# Nanobody mutations against a Fusobacterium tetratricopeptide repeat protein

The target is a tetratricopeptide repeat protein from Fusobacterium, possibly a single domain of it: MAANYEKMGDYENAAKYYFKVITEENRRDTWIYKKAGAVFKKIGKYVEALDCYKKAKEFNGKNSSKEIDAEIAWLERKMK

The starting nanobody, numbered sequentially along its chain: QVQLVESGGGSVQAGGSLRLSCAASGSISGFEVMAWFRQAPGKGREGVAVIWGSPIYSDAVKGRFTISQDNAKNTLYLQMNSLKPEDTAMYYCAATRRFIFRRYIFLAEKYDYWGQGTQVTVSS

Structure prediction before any mutation:
């Protein structure tokens, strides 16, 4: 679990863990993509972060999340 | 296990339209990404359109082609309008259950389910 890497501020290793989990496992839940997106954002991987947040939004379906929408908007502005 | 079978290919004059179908032998809701690829004679296999949450198109087909899916029918579609001779190719349906970052969605090696292909020939 990457929670220990995040608590220690080792975001590069947390990102490697989340990259592996989301690309090698068929995880279809909002939580894992939100966590991955936050970590990728922290280390400046904004394209990857945006993909994760968009997937998190997709798995929410019609449920709204102001947090996810705000992160998407921030990332889209940052990369224009 | 899940098999993909394309249909709807054929010969058409430039400016014409065709609609390709990709029927799956099982549920397509378990696929993370579905896509259309094409391969012209003497060329590599190239991505055409991908459903990555929402549709994404190559520059070569943007504005002319529309990808869609019907989960109830387990079918992926490609509506091809304003066809050009350079669209002549074997068209393949592809899918994977794995997450793909968008920068890699047009890379054929990211997909592990493939149909046998349907030929599209566009004459001038």
């Amino acid at each position: 679990m990457a929670a220990n890497y995040e608590k220690m501020g080792d975001y590069e290793n947390a990102a490697k863990y989340y990259f592996k989990v989301i690309t090698e496992e068929n995880r279809r839940d909002t939580w894992i993509y939100k966590k991955a997106g936050a970590v990728f954002k922290k280390i400046g991987k904004y394209v990857e972060a945006l993909d994760c947040y968009k997937k998190a939004k997709e798995f929410n379906g019609k449920n709204s999340s102001k947090e996810i929408d705000a992160e998407i908007a921030w990332l889209e502005r940052k990369m224009k | 296990q899940v098999q993909l079978v394309e249909s709807g290919g054929g010969s058409v004059q430039a400016g014409g339209s065709l609609r390709l179908s990709c029927a799956a032998s099982g549920s397509i809701s378990g696929f993370e990404v579905m896509a259309w690829f094409r391969q012209a004679p003497g060329k590599g296999r190239e991505g055409v359109a991908v459903i990555w949450g929402s549709p994404i198109y190559s520059d070569a087909v943007k504005g002319r082609f529309t990808i869609s899916q019907d989960n109830a029918k387990n079918t992926l579609y490609l509506q091809m309008n304003s066809l050009k001779p350079e669209d002549t190719a074997m068209y393949y349906c592809a899918a994977t259950r794995r997450f793909i970052f968008r920068r890699y969605i047009f890379l054929a090696e990211k997909y592990d389910y493939w149909g046998q292909g349907t030929q599209v020939t566009v004459s001038s």

All structures and binding effects here are computed rather than measured, and could be mistaken.

## W52D and R103M

The candidate carrying W52D and R103M is predicted to be affinity-reducing relative to the starting design, our initial template. In CDR2, Trp52 lies against the target's Asp51, Lys54 and Lys55. Aspartate trades that broad surface for a salt bridge to Lys55 and sits close to the like-charged Glu58. In CDR3, methionine reduces Arg103's salt bridge with target Glu48 to a glancing contact. Either loss could matter, and the template stays.

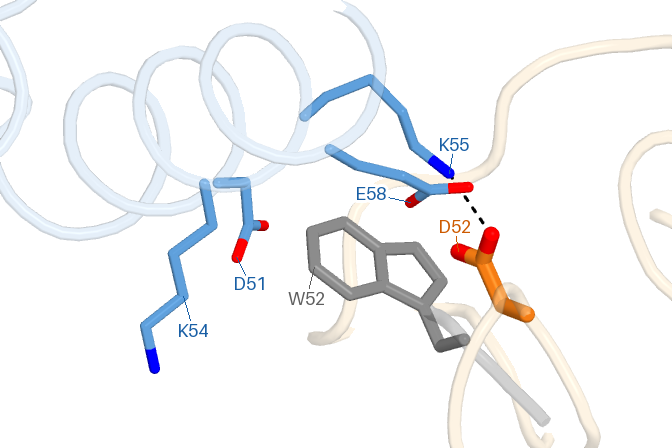
W52D beside target Asp51, Lys54, Lys55 and Glu58, with the old side chain gray, the new one orange and target residues blue. Only one of the repeated predictions is pictured each time, with dashes for its possible hydrogen bonds; some don't hold up in repeat predictions, and the text doesn't count them.

## R97S and F101H

With R97S and F101H, predicted binding deteriorates sharply, and no reliable binding mode emerges. Both sit in CDR3, but Arg97 only grazes target Asn26, whereas Phe101 nestles among the target's Phe19, Ile22, Thr23, Phe40, Glu48, Asp51 and Cys52. This pocket is largely hydrophobic with acidic residues alongside, so the smaller, more polar histidine is the likelier culprit.

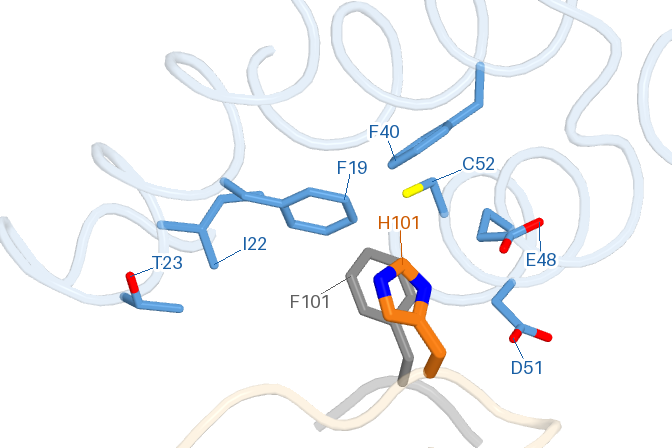
F101H among target Phe19, Ile22, Thr23, Phe40, Glu48, Asp51 and Cys52.

## W52R, R98T and F101A

With W52R, R98T and F101A, the modelled complex seems far more loosely bound, and its geometry is uncertain. Alanine would leave the Phe101 pocket mostly empty, while arginine at 52 would bring positive charge toward target Lys54 and Lys55. Arg98 in CDR3 merely brushes target Thr23, so I suspect the two lost aromatic rings more.

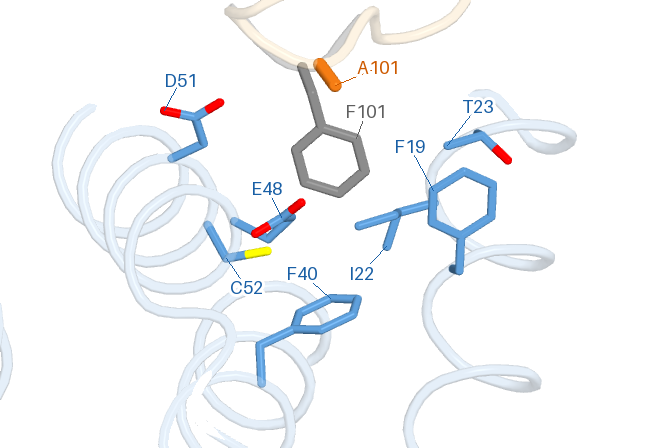
F101A overlaid on the template's pose, near target Phe19, Ile22, Phe40 and Cys52.

## F99Y and R103Y

The F99Y and R103Y pair is predicted to reduce affinity, and the nanobody docks differently. In the template, CDR3's Phe99 rests against target Ile22, Tyr33 and Lys55. Tyr99 instead meets the target's Phe19, Phe40, Lys45 and Glu48, with a backbone hydrogen bond to Glu48. Tyr103, without arginine's salt bridge to Glu48, hydrogen-bonds to target Arg28 and leans on Lys55. These contacts belong to a rearranged interface and apparently do not repay what is lost.

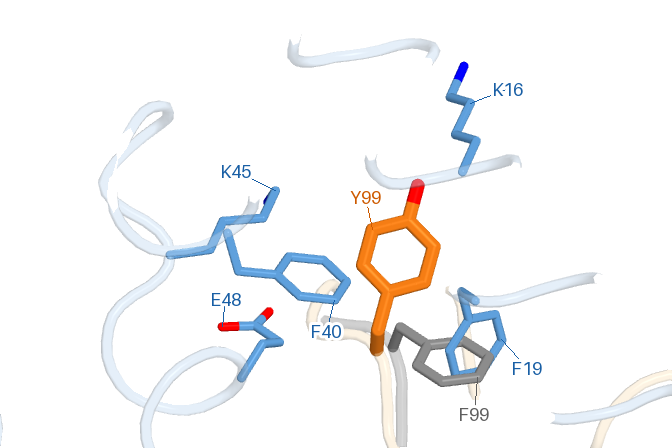
F99Y with the old binder overlaid on the new pose, near target Phe19, Phe40, Lys45 and Glu48.

## S54D and F101W

After S54D and F101W, predicted binding improves over the template. Trp101 keeps the pocket contacts of phenylalanine, while its link to target Thr23 becomes a hydrogen bond. An indole offers more aromatic surface and an NH donor, which plausibly suits a hydrophobic pocket with a polar edge. Position 54 in CDR2 makes no lasting contact as either serine or aspartate, so tryptophan is the easier explanation, though it is not tested alone. This candidate becomes the template.

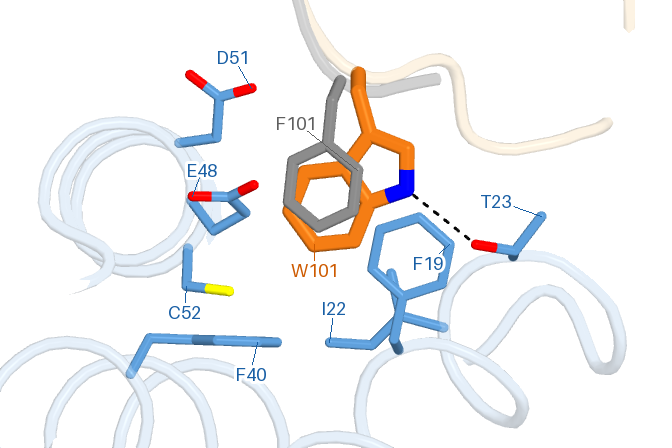
F101W among target Phe19, Ile22, Thr23, Phe40, Glu48, Asp51 and Cys52.

## E32Y, W52Y and W101D

With E32Y, W52Y and W101D, the complex seems much looser in the prediction, which finds no convincing placement. Glu32 in CDR1 forms salt bridges with target Arg28 and Lys55, which tyrosine cannot do, and Tyr52 offers a smaller ring than tryptophan. Asp101 looks especially costly, since it would put a carboxylate in the hydrophobic pocket beside the target's Glu48 and Asp51.

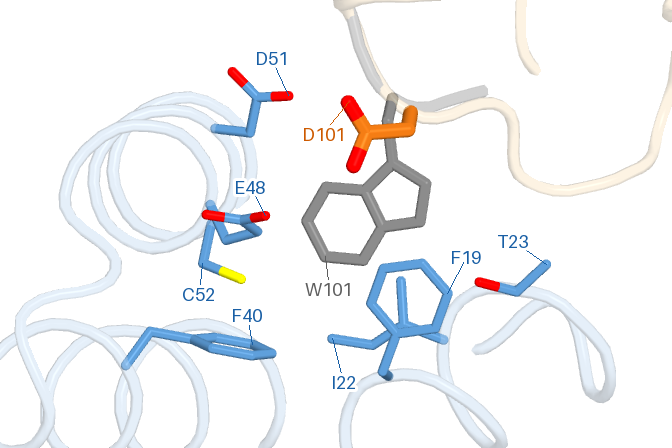
W101D overlaid on the template's pose, near target Phe19, Phe40, Glu48 and Asp51.

## F31L and R103D

The combination of F31L and R103D is predicted to be strongly affinity-reducing, with no dependable pose. Phe31 in CDR1 has only a marginal contact with target Arg28. Arg103, however, pairs with target Glu48, and reversing its charge would turn attraction into repulsion. That may explain why this candidate fares worse than those with neutral residues at 103, although the accompanying mutations differ.

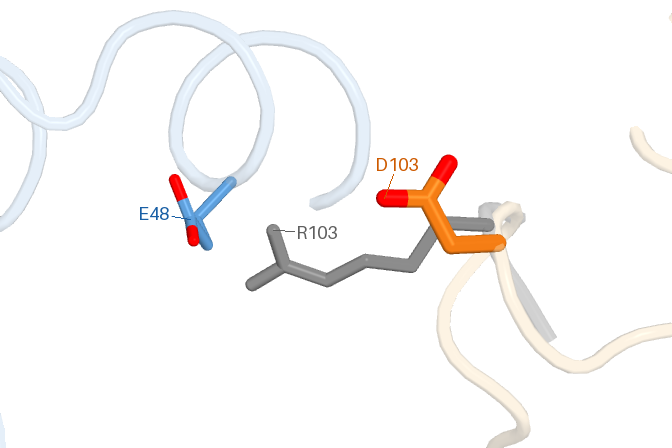
R103D beside target Glu48.

## E32V, G53F and R102S

For E32V, G53F and R102S, computed binding falls far below the template's, and the docking is unresolved. Arg102 in CDR3 holds target Asp51 through a salt bridge and a backbone hydrogen bond, and lies against Lys54 despite their like charges. Serine could not keep that bridge, nor valine those of Glu32. Phenylalanine also adds bulk in CDR2, where Gly53 skims target Lys55 and Glu58. Any of these could be responsible.

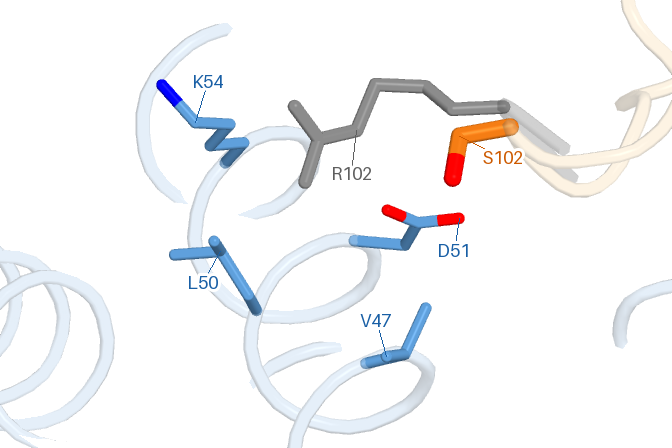
R102S overlaid on the template's pose, near target Val47, Leu50, Asp51 and Lys54.

## E32M, G53R and R98I

With E32M, G53R and R98I, the model suggests a far looser complex and cannot place the nanobody reliably. Methionine has roughly glutamate's reach but no charge to offer target Arg28 and Lys55, and Arg53 would add a long cation near that same lysine. Arg98 has little contact to lose, just a touch on target Asn26. Poorer charge matching around this basic patch is a reasonable guess.

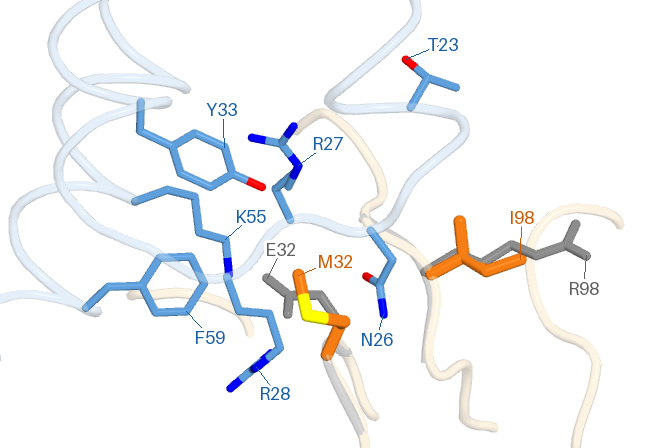
E32M and R98I overlaid on the template's pose, near target Asn26, Arg28 and Lys55.

## E32Q and W101R

The E32Q and W101R candidate is predicted to lose much affinity, leaving no credible binding mode. Glutamine preserves Glu32's shape but not its salt bridges. Arginine at 101 might seem a match for target Glu48 and Asp51, yet it would replace the ring that meets Phe19, Ile22 and Phe40 with a charge that is expensive to bury.

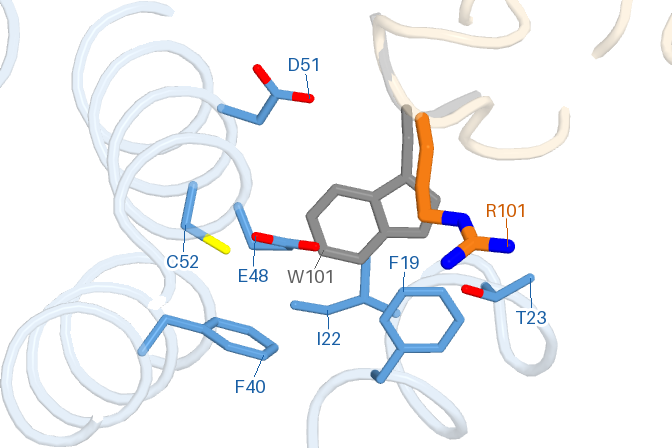
W101R overlaid on the template's pose, near target Phe19, Ile22, Phe40, Glu48 and Asp51.

## F31E, E32D and R103H

With F31E, E32D and R103H, predicted binding deteriorates versus the template. Glu31 gains a salt bridge to target Arg28 and contacts with Glu58 and Phe59, while Asp32 keeps the bridge to Arg28 but loses Lys55. His103 lets go of target Glu48. Elsewhere, the binder's Asp54 pairs with target Lys54, which Arg102 no longer rests against, and Arg97 gains a backbone hydrogen bond to Arg28. The lost bridges may outweigh these gains, so the template stays.

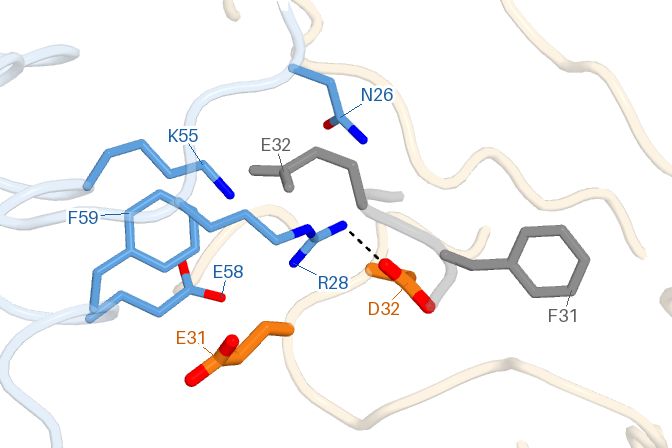
E32D and F31E near target Asn26, Arg28, Lys55, Glu58 and Phe59.

## F31V, G53Y and R98K

With F31V, G53Y and R98K, the predicted complex seems far more loosely bound, and its arrangement is unclear. All three original residues touch the target only lightly, so lost contacts do not explain this. Tyr53 may crowd target Lys55 and Glu58, or the loop may need glycine's flexibility. Phenylalanine and arginine at 53 also accompany steep declines, though never as lone mutations.

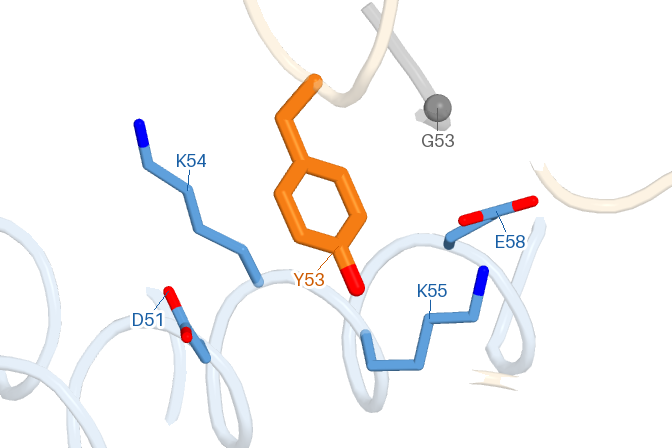
G53Y near target Asp51, Lys54, Lys55 and Glu58.

## E32D, V33P and I100T

Together, E32D, V33P and I100T are predicted to enhance affinity. This time Asp32 keeps both salt bridges, to target Arg28 and Lys55, and remains near Glu58. Neither position 33 in CDR1 nor 100 in CDR3 holds a steady contact before or after, so any effect may come through loop shape. The binder's Phe99 gains a backbone hydrogen bond to target Asn26, while Trp101 loses its Ile22 contact and Thr23 hydrogen bond, and Arg102 slips off Lys54. These shifts do not clearly account for the gain. All three mutations enter the template.

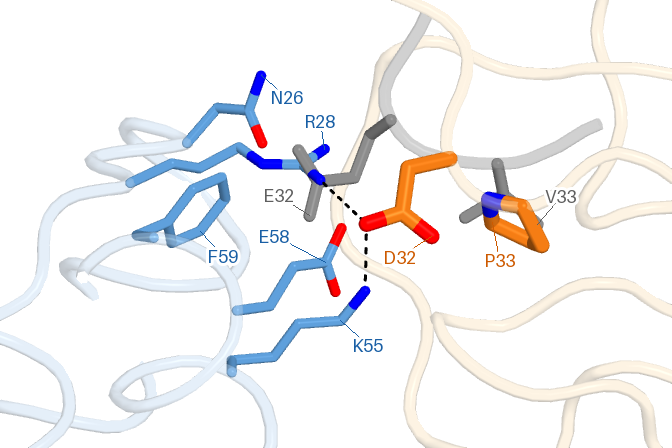
E32D and V33P near target Asn26, Arg28, Lys55, Glu58 and Phe59.

## P55V and R98K

Adding P55V and R98K improves predicted binding over the template. Lys98 grazes target Asn26 and Arg28 just as arginine does, and position 55 in CDR2 has no stable contact either way. Next door, however, the binder's Asp54 gains a salt bridge to target Lys54, while Arg102 loses its packing against Asp51. Removing proline may free CDR2 to make that bridge, but the two mutations are not separated. Both are carried forward.

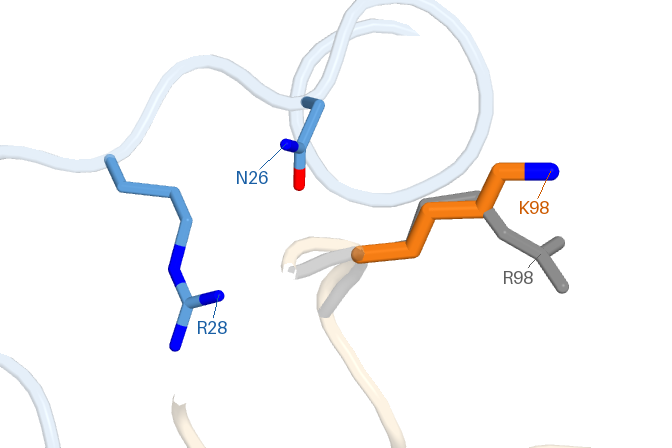
R98K beside target Asn26 and Arg28.

## D32Y, W52Y and K98T

With D32Y, W52Y and K98T, the computed complex seems much looser and has no well-defined pose. Tyrosine removes Asp32's salt bridges to target Arg28 and Lys55, and Tyr52 would cover less of the target's Asp51, Lys54 and Lys55. Lys98 has only light contacts to give up. Every uncharged replacement at 32 accompanies a large decline, which suggests that the carboxylate matters.

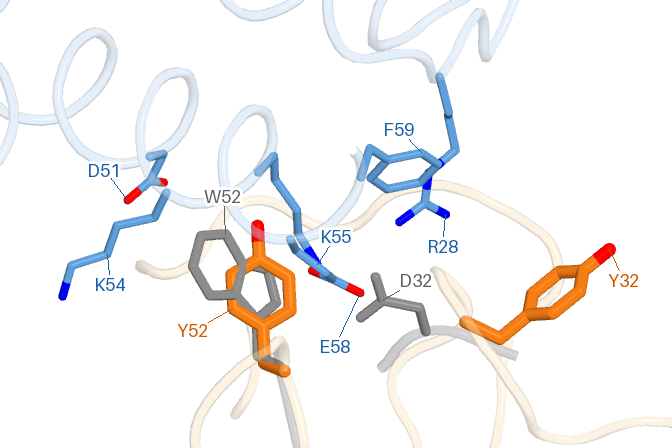
D32Y and W52Y overlaid on the template's pose, near target Arg28, Asp51, Lys54 and Lys55.

## F99M and W101L

F99M with W101L is predicted to reduce affinity severely, and no trustworthy pose remains. Both replacements are hydrophobic, but methionine lacks the flat face that Phe99 presents to target Ile22, Tyr33 and Lys55, and leucine would fill much less of the Trp101 pocket. Hydrophobicity alone appears insufficient at one or both sites.

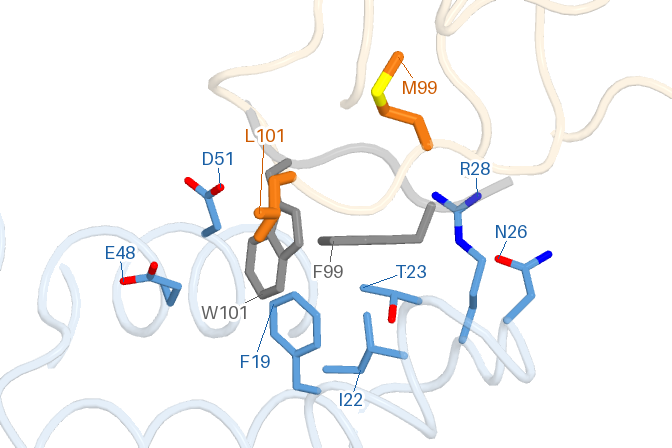
W101L and F99M overlaid on the template's pose, near target Phe19, Ile22, Thr23, Glu48 and Asp51.

## D32E and F99L

With D32E and F99L, predicted binding deteriorates steeply, and the nanobody's placement is uncertain. Glutamate at 32 bridges target Arg28 and Lys55 in earlier templates, so suspicion falls on leucine, which removes the ring against target Ile22 and Tyr33. Still, glutamate might fit less well now that Pro33 is its neighbor.

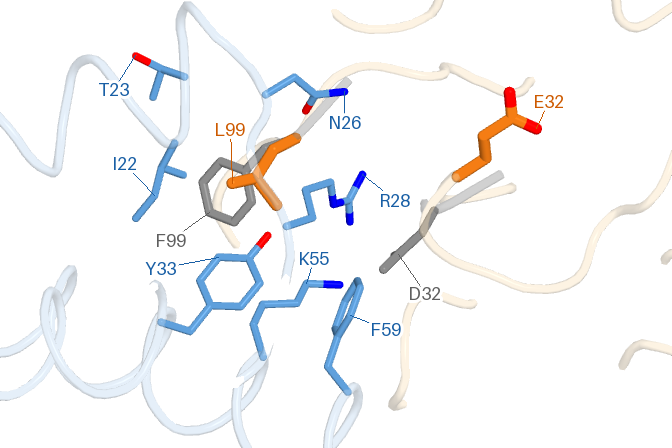
F99L and D32E overlaid on the template's pose, near target Ile22, Arg28, Tyr33 and Lys55.

## What the target wants from a binder

The best design carries E32D, V33P, S54D, P55V, R98K, I100T and F101W. It is predicted to bind far better than the start, with a confidently modelled interface.

Its sequence: QVQLVESGGGSVQAGGSLRLSCAASGSISGFDPMAWFRQAPGKGREGVAVIWGDVIYSDAVKGRFTISQDNAKNTLYLQMNSLKPEDTAMYYCAATRKFTWRRYIFLAEKYDYWGQGTQVTVSS

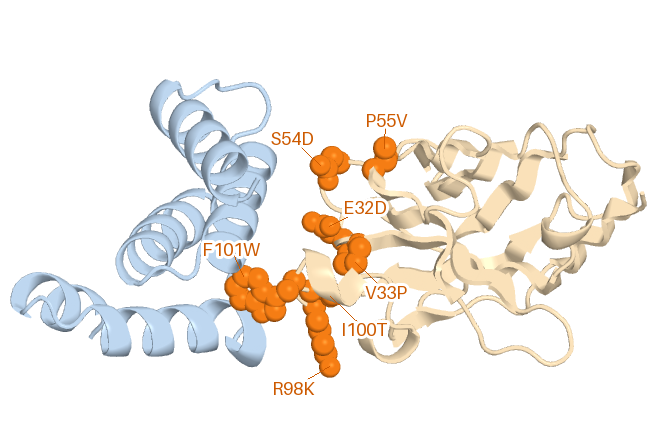
The final complex, with the target pale blue, the binder pale orange and side chains that differ from the start as orange spheres.

The predictions favor three aromatic anchors on the binder. Position 101 wants a large hydrophobic ring, tryptophan in the best design, for the pocket around target Phe19, Phe40 and Cys52. Phe99 covers target Ile22, Tyr33 and Lys55, and Trp52 lies across Asp51, Lys54 and Lys55.

Around these, they favor a carboxylate at binder position 32 for target Arg28 and Lys55, and are consistent with another at 54 for Lys54. Backbone hydrogen bonds link binder Asp32 to Arg28, Arg97 to Asn26 and Arg28, Phe99 to Asn26, and Arg102 to Asp51. Arginine looks safest at 102 and 103, although their early salt bridges to target Asp51 and Glu48 are not evident in the final model.

They disfavor small, charged or aliphatic replacements for the anchors, an uncharged residue at 32, bulk at 53 and an acid at 103. Since every candidate combines mutations, each of these preferences remains an inference.